The binder, a nanobody, covers a largely helical surface of an HTH LysR-type domain-containing protein from Actinomycetes, where exposed hydrophobic side chains lie among acidic and basic ones.

The target sequence is: MLDLRRLMLLCELADLGTMTAVARNRRVTSSAVSQQLRVLEDEVDAVLFRRDGRTLRLTHSGEVLAEHARRVLQAVDTAMSAVAAIQDRTAGRVTLEAVS

The starting nanobody is: QVQLVESGGGLVQPGGSLRLSCAASGSIIKFHAMGWYRQAPGKQRELVAHINAFGSARYADSVKGRFTISRDNAKNTVYLQMNSLKPEDTAVYYCNERSGFFYFPSFRDGEGYGSWGQGTQVTVSS

Predicted complex (target, then binder):
């Protein structure tokens, strides 16, 4: 099942440029980031990134998915913010884990 | 290794304004939820304002319409613009960084996970 956290990792990779930078900012290992993004490739049945020597880069499918993923993630944020606004005292920790 | 350094606090008269800054290092805040908390002497720390990675902001009822949280991702800095300050706004203000993209902490919890700054004093007095 398509996971919003993996979509965000793809967007972060597109912006930061390397698995190492993403891993540092998430405070996880580079192999953990790579593994999650490989799962994302299986979920969407597409190659999203490839090694070019020691460098990683997004494929065209990876760039397209990252662009659309930003819109999906914004829509989720809008929905969660709308629910929170109705509840007045908003329970603070609305996370993707709490949603799924 | 994450360091958050608050600045911009001080003494101000009621009705005055201050702008707090939180400069981050060891983290790229574009992909983190950021918040401002405050703690008055003898009271529990409380969430004042929160901004997520997408720019959606939320405020405690006591500060709505007077305070604005914002971020400058290029400077890796989050701000709290505080207008129409009142004596009850007197507190040490803390910057907080969370790992979640969509995190919306409860305004009643007061305590949170993540990285914290050292705090900056805001005093509103005649």
């Amino acid at each position: 099942m398509l996971d919003l956290r993996r979509l965000m990792l793809l967007c972060e990779l597109a912006d930061l440029g390397t698995m190492t930078a993403v891993a540092r900012n998430r405070r996880v290992t580079s192999s953990a980031v790579s593994q999650q993004l490989r799962v994302l490739e299986d979920e969407v049945d597409a190659v999203l990134f490839r090694r070019d020597g020691r460098t990683l880069r997004l494929t065209h499918s990876g760039e397209v998915l990252a662009e659309h993923a930003r819109r999906v993630l914004q829509a989720v944020d809008t929905a969660m913010s709308a629910v929170a606004a109705i509840q007045d005292r908003t329970a603070g920790r609305v996370t993707l884990e709490a949603v799924s | 290794q994450v360091q958050l350094v608050e600045s911009g606090g001080g003494l101000v008269q009621p009705g005055g304004s201050l702008r707090l800054s939180c400069a981050a290092s060891g983290s790229i805040i574009k992909f983190h939820a950021m918040g401002w908390y405050r703690q008055a002497p003898g009271k529990q720390r409380e969430l004042v304002a929160h901004i997520n990675a997408f720019g959606s902001a939320r405020y405690a009822d006591s500060v709505k319409g007077r305070f604005t949280i914002s971020r400058d991702n290029a400077k890796n800095t989050v701000y709290l613009q505080m207008n129409s300050l009142k004596p009850e706004d007197t507190a040490v203000y803390y910057c907080n960084e969370r790992s979640g993209f969509f995190y919306f902490p409860s305004f009643r919890d007061g305590e949170g996970y993540g990285s914290w700054g050292q705090g900056t004093q805001v005093t509103v007095s005649s």

Every structure and outcome here comes from a predictive model, and no binding has been measured. Residues are numbered sequentially along each chain, not by an antibody scheme. Each trial makes replacements in the incumbent, the best binder so far, and is compared with it.

## Trial 1: position 31

How would F31→Q change the binder's engagement with the target? It is predicted to weaken it. In CDR1, F31 packs against the target's E12 and D15, and its backbone hydrogen-bonds to R26. With glutamine, the model cannot place the binder reliably, which suggests that the ring's broad surface helps seat this loop.

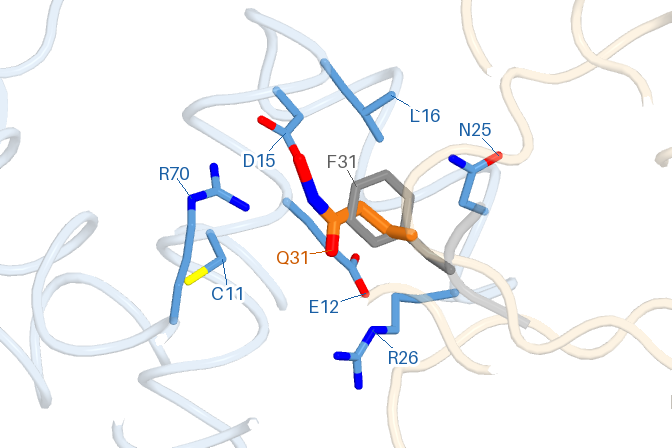
F31→Q beside target E12, D15 and R26, with the old side chain gray, the new one orange and target residues blue. The close-ups each come from a single predicted structure, whose polar contacts are dashed; the text follows the consensus of the predictions, so the two can differ.

## Trial 2: along CDR3

What is the binding consequence of E97→D, F102→Y, S106→H and Y113→Q together? Predicted binding is reduced. In the incumbent, E97 forms a salt bridge with target R27, F102 rests on target L73 and D77, and the other two contribute little contact. The variant has no dependable pose. A shorter acid might fall short of R27, but no single replacement can be blamed.

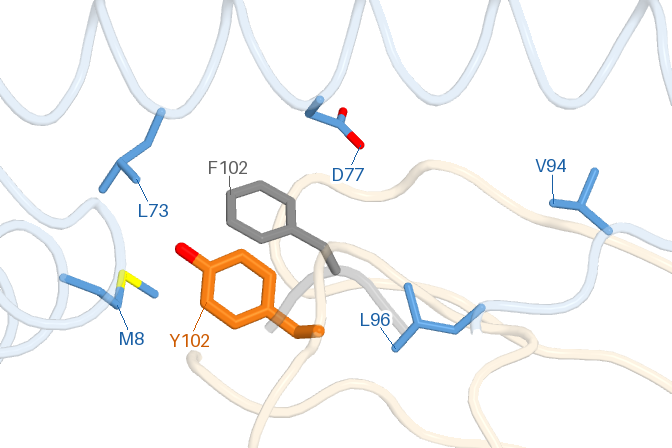
F102→Y near target M8, L73 and D77.

## Trial 3: position 98

Is there any binding benefit from R98→Q? The prediction shows neither benefit nor harm, so the incumbent stays. Neither side chain keeps a steady hold on the target from this CDR3 position, and the loss of binder F54's contact with target Q74 appears to cost little.

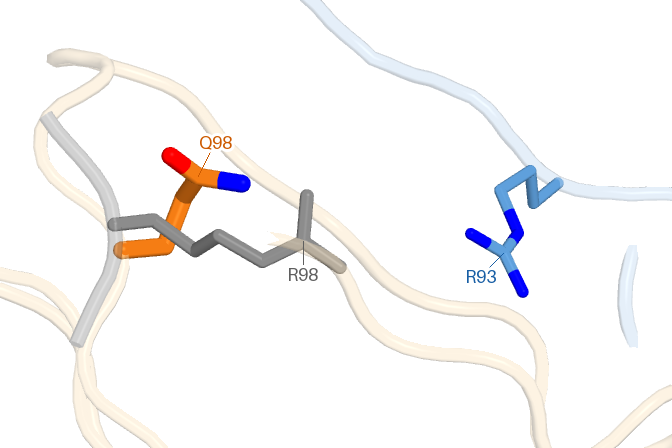
R98→Q with target R93.

## Trial 4: position 52

What would N52→S do to engagement? It strengthens predicted engagement greatly, and S52 is carried forward. Both side chains hydrogen-bond from CDR2 to target D77, but the binder shifts: its V2 and S99 now pack against target R27, and S99 adds a hydrogen bond there. The shorter serine may allow a better seating while still satisfying the carboxylate.

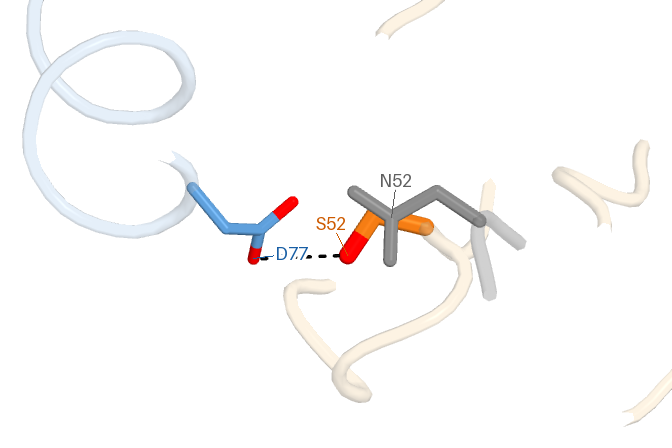
N52→S beside target D77.

## Trial 5: position 58

What follows for binding from R58→N? The model predicts reduced binding. The incumbent's CDR2 arginine lies against target A84 and forms a salt bridge with D88. Asparagine only grazes A84, and the binder moves, losing hydrogen bonds to target R26 and R27. Both length and positive charge probably matter here.

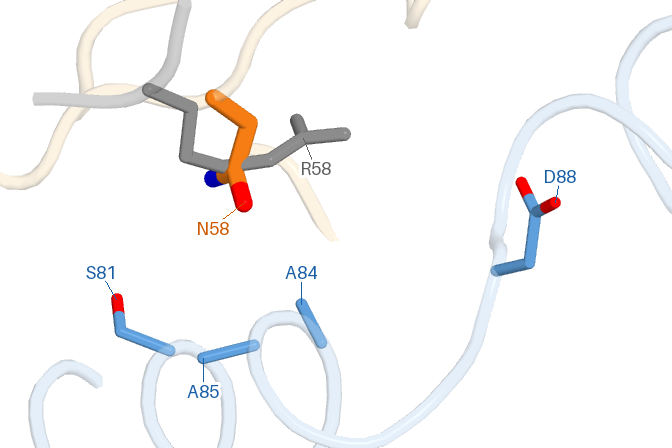
R58→N near target A84 and D88.

## Trial 6: positions 28 and 100

Does binding gain from I28→T with G100→Y? No, the pair is a predicted liability. In CDR1, I28's backbone hydrogen-bonds to target N25, whereas T28 only brushes L16 and N25. In CDR3, tyrosine makes scarcely more contact with target R26 than glycine does. The pose shifts and packing on target R27 is lost, with neither replacement tested alone.

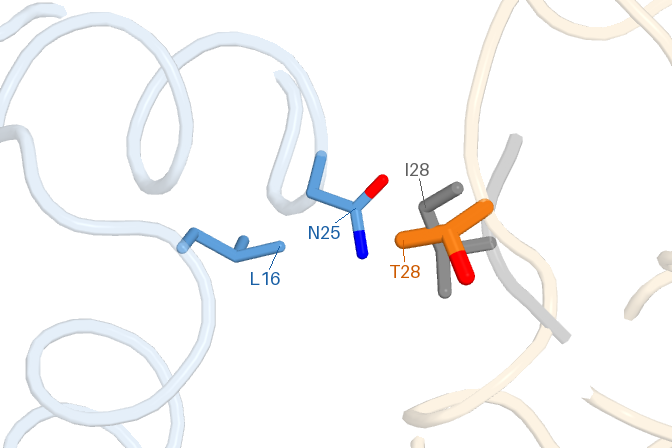
I28→T beside target L16 and N25.

## Trial 7: positions 100 and 104

How would G100→W and F104→L alter engagement? They are expected to weaken it. W100 reaches target R5, but L104 touches only M80, where the CDR3 phenylalanine covers target M80, S81 and A84. The binder also shifts, losing contacts with target R27. Reduced coverage of the helix may outweigh the tryptophan's new contact.

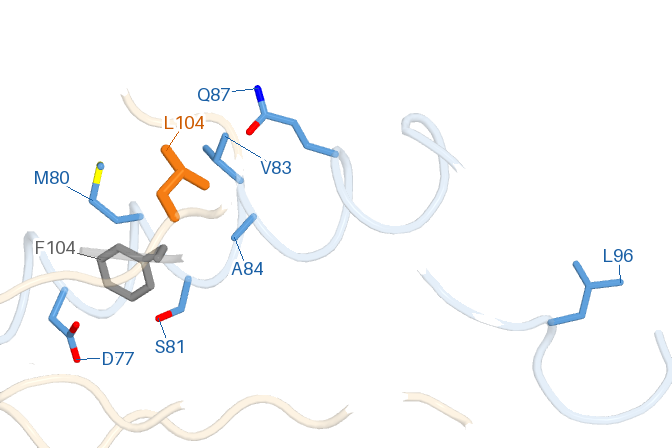
F104→L near target M80, S81 and A84.

## Trial 8: CDR1 and position 99

What do S27→N, I28→T, F31→Y and S99→D mean for binding? Predicted binding is enhanced, and all four enter the incumbent. Y31 packs on target M8, C11 and E12 and hydrogen-bonds to D15 and R70, plausibly because it adds a hydroxyl while keeping a ring.

Binder N27 trades serine's hydrogen bond to target N25 for one to the R24 backbone, and packs on both residues. T28 keeps the backbone bond to target N25 and touches L16. D99 loses serine's hydrogen bonds to target R26 and R27 but still packs on R27. The credit belongs to the set.

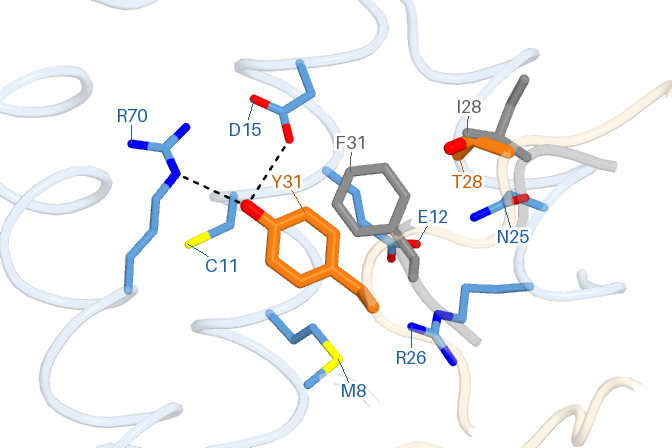
F31→Y and I28→T near target M8, C11, E12, D15, N25 and R70.

## Trial 9: positions 54 and 56

Is anything gained from F54→Y and S56→Y? No, predicted binding suffers. In CDR2, Y54 covers target L73, Q74 and D77 just as phenylalanine does, while Y56 replaces a hydrogen bond to target S81 with packing. Binder Y31 also loses target M8 and R70, so the added bulk may disturb the neighbouring loop's fit.

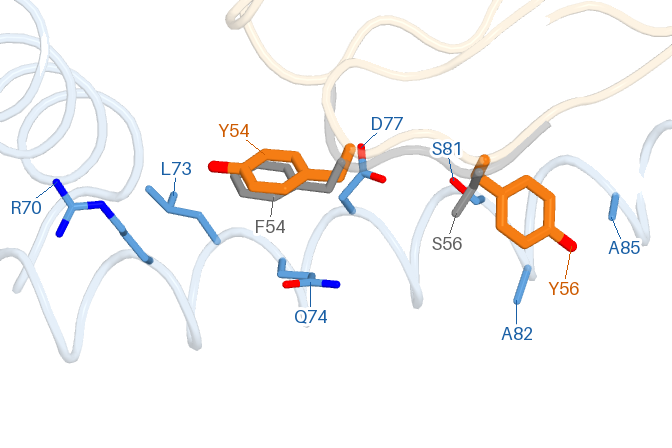
F54→Y and S56→Y near target L73, Q74, D77 and S81.

## Trial 10: across the three loops

How does engagement respond to N27→T, Y31→I, F54→L and F104→D? It weakens sharply in the prediction. T27 lets go of target R24 and N25. I31 packs on target E12, D15 and L16 but lacks tyrosine's hydrogen bonds. L54 retains phenylalanine's packing partners, while D104 abandons the target patch from D77 to A84, a poor match for an acid. The pose shifts and binder E97 loses its salt bridge, leaving several possible causes.

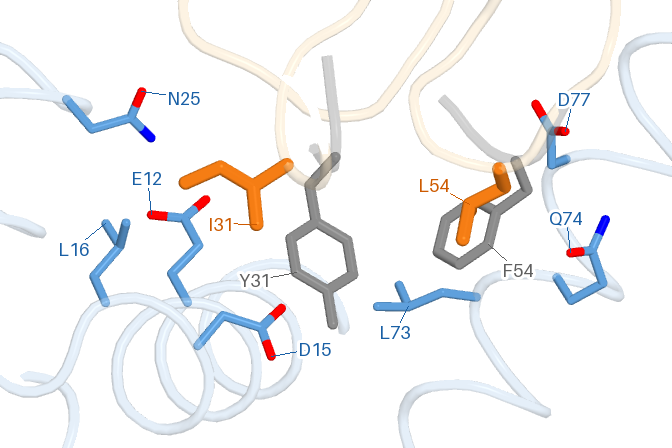
Y31→I and F54→L near target E12, D15, L16, L73, Q74 and D77.

## Trial 11: positions 100 and 103

What is the consequence of G100→Y with Y103→P? Modelled binding is enhanced, and both are kept. In place of glycine's backbone bond to target R26, Y100 packs on target M8 and L73 and hydrogen-bonds to the L73 backbone. The backbones of binder A53 and F54 gain bonds to target D77, although CDR1 loses some of its own.

Position 103 has no steady contact before or after, but proline may shape CDR3. The same tyrosine hardly meets the target in trial 6, so its fit seems to depend on the surrounding sequence.

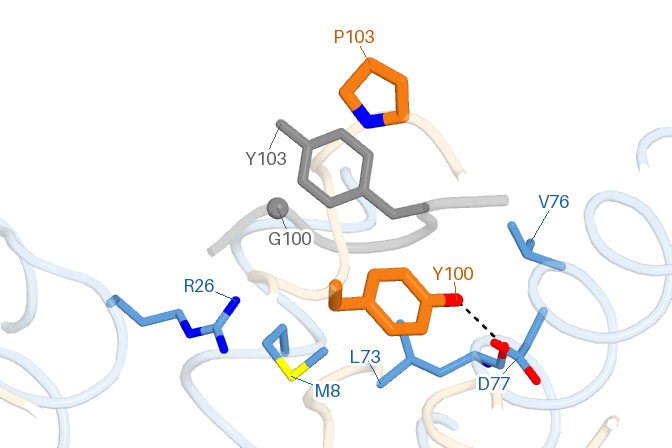
G100→Y and Y103→P near target M8, R26 and L73, with the old binder laid onto the new pose.

## Trial 12: position 58 again

Does R58→T offer any benefit? None: it is a severe predicted liability. Threonine keeps neither the packing on target A84 nor the salt bridge with D88. The binder shifts, and its A53 and F54 lose their backbone bonds to target D77. As with asparagine, a short neutral side chain seems unable to anchor this edge.

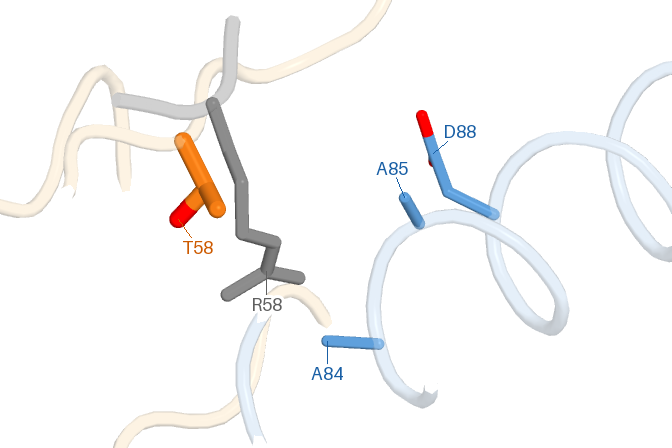
R58→T near target A84 and D88.

## Trial 13: positions 54 and 107

How would F54→L and F107→S affect engagement? They weaken it greatly in the model. The incumbent's F54 lies across target L73, Q74 and D77, and F107 in CDR3 rests against target D88. Without these rings, no trustworthy pose emerges. Lost packing is a plausible cause, though the two effects cannot be separated.

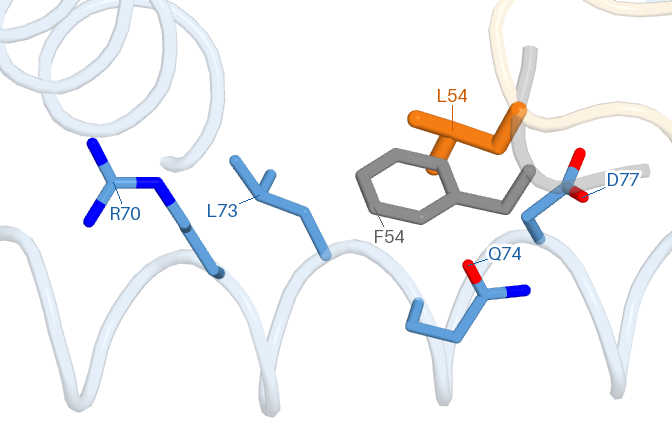
F54→L near target L73, Q74 and D77.

## Trial 14: positions 31, 52, 97 and 100

What becomes of binding with Y31→F, S52→Q, E97→D and Y100→R? It is predicted to fall steeply. All four original residues make polar contacts: Y31 with target D15 and R70, S52 with D77, E97 with R27, and Y100 with the L73 backbone. The variant removes hydroxyls and alters side-chain reach, but its placement is too uncertain to show which contacts fail.

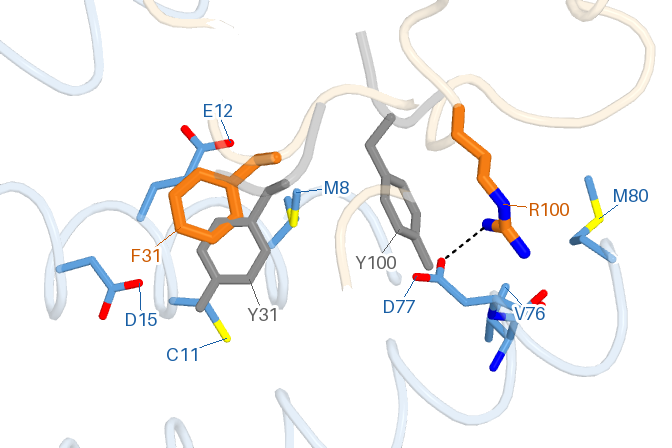
Y31→F and Y100→R near target M8, E12, D15 and D77.

## Trial 15: position 101

Is there a benefit from F101→D? No, the predicted cost is large. This CDR3 phenylalanine packs on target L4, R5 and M8. Aspartate gives up that packing and sits near the like charge of target D77. The pose shifts, and binder A53, F54 and Y100 lose hydrogen bonds. Lost hydrophobic cover and charge repulsion probably both contribute.

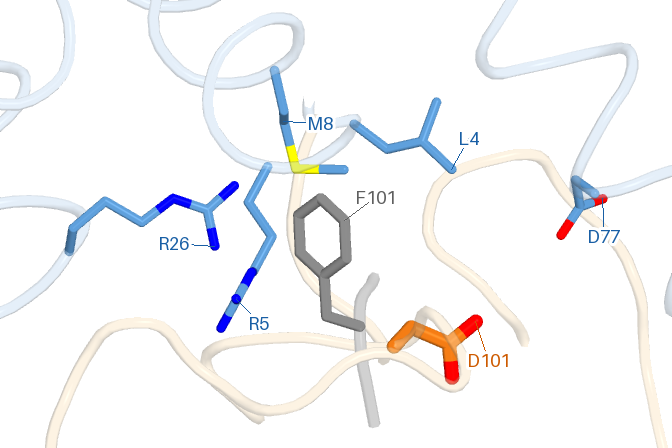
F101→D near target L4, R5, M8 and D77.

## Trial 16: positions 28 and 54

What would T28→S and F54→K do to engagement? Predicted engagement is much weaker. T28 only skims target L16 and N25, whereas F54 packs on target L73, Q74 and D77. Lysine might seem a natural partner for D77, yet the model finds no convincing pose. Losing the ring is the likelier cause, though this pair cannot prove it.

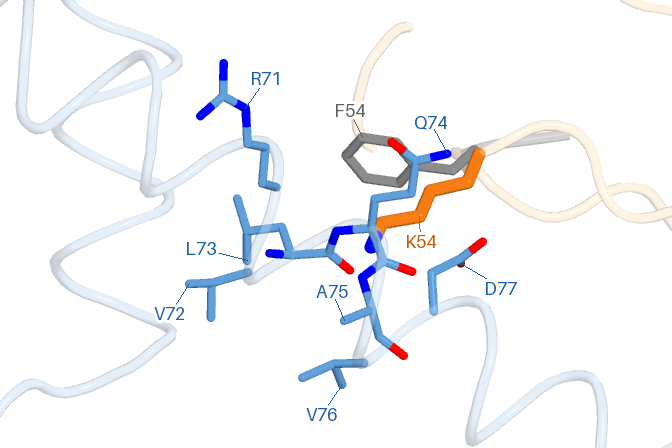
F54→K near target L73, Q74 and D77, with the variant laid onto the earlier design's pose.

## Trial 17: CDR2 and CDR3

How does binding fare with R58→Y, D99→Y, Y100→R and R108→K? It is greatly reduced in the prediction. Y58 touches target A84 and hydrogen-bonds to S81, but the salt bridge to D88 is gone. Y99 exchanges the incumbent's salt bridge with target R26 for packing and a hydrogen bond on R27. R100 leaves target M8 and L73, and position 108 stays out of steady contact. In the shifted pose, the new contacts apparently cannot repay these losses.

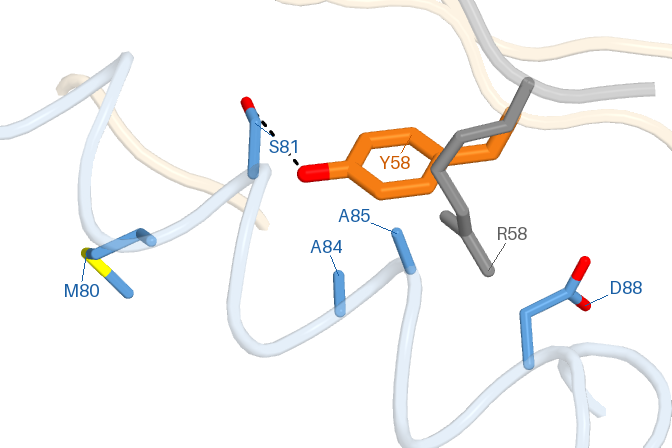
R58→Y near target S81, A84 and D88.

## Trial 18: positions 55 and 99

Does any benefit come from G55→H and D99→Q? No, they are a major predicted liability. In CDR2, glycine lightly touches target D77, while histidine makes no steady contact. Q99 hydrogen-bonds to target R26 and R27 but cannot form aspartate's salt bridge. Binder A53 and F54 lose their backbone bonds to target D77, so a disturbed CDR2 turn, the lost charge or both may be responsible.

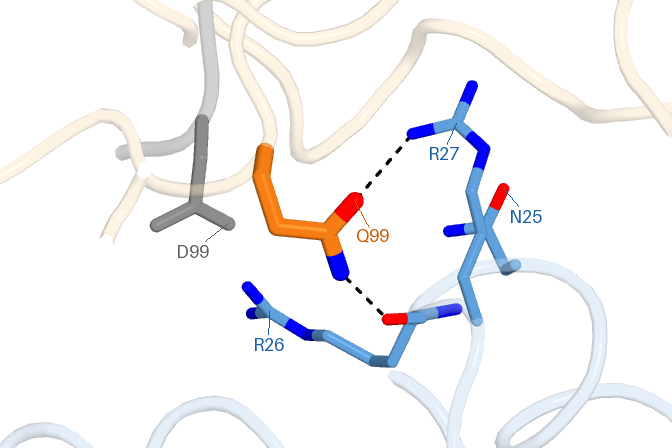
D99→Q beside target N25, R26 and R27.

## What this target wants

The best design overall comes from trial 11 and carries S27→N, I28→T, F31→Y, N52→S, S99→D, G100→Y and Y103→P. Its interface is modelled with confidence, and its predicted binding is far better than the starting nanobody's.

Its sequence is: QVQLVESGGGLVQPGGSLRLSCAASGNTIKYHAMGWYRQAPGKQRELVAHISAFGSARYADSVKGRFTISRDNAKNTVYLQMNSLKPEDTAVYYCNERDYFFPFPSFRDGEGYGSWGQGTQVTVSS

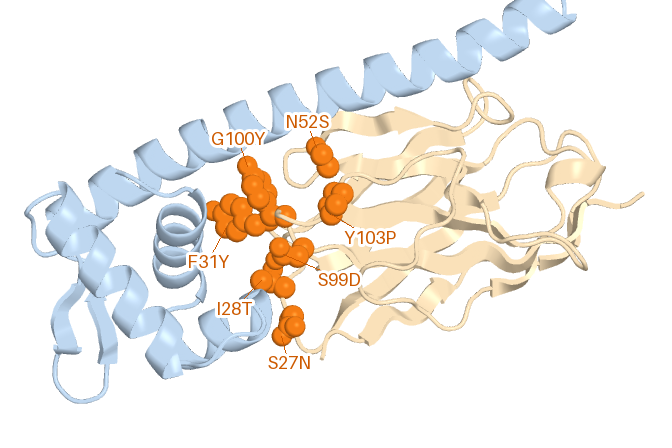
The whole final complex, with the target pale blue, the binder pale orange and side chains that differ from the start as orange spheres.

The predictions favor aromatic cover of the target's helices: binder F101 on L4, R5 and M8, Y100 on M8 and L73, F54 on L73, Q74 and D77, and F104 on M80, S81 and A84. At binder position 31 they favor tyrosine, which combines packing with hydrogen bonds to target D15 and R70. Target D77 is best met by a small serine at binder position 52 and the adjoining CDR2 backbone.

Around this core, the predictions favor complementary charges: binder R58 with target D88, K30 with D15, E97 with R27 and D99 with R26. Support is most direct for S52, R58, F101 and a ring at 31, where single replacements test the position; the rest relies on grouped replacements and modelled contacts. The predictions argue against short neutral residues at 58, an acid at 101, and combinations that strip aromatic rings from the interface or add bulk at CDR2 positions 55 and 56.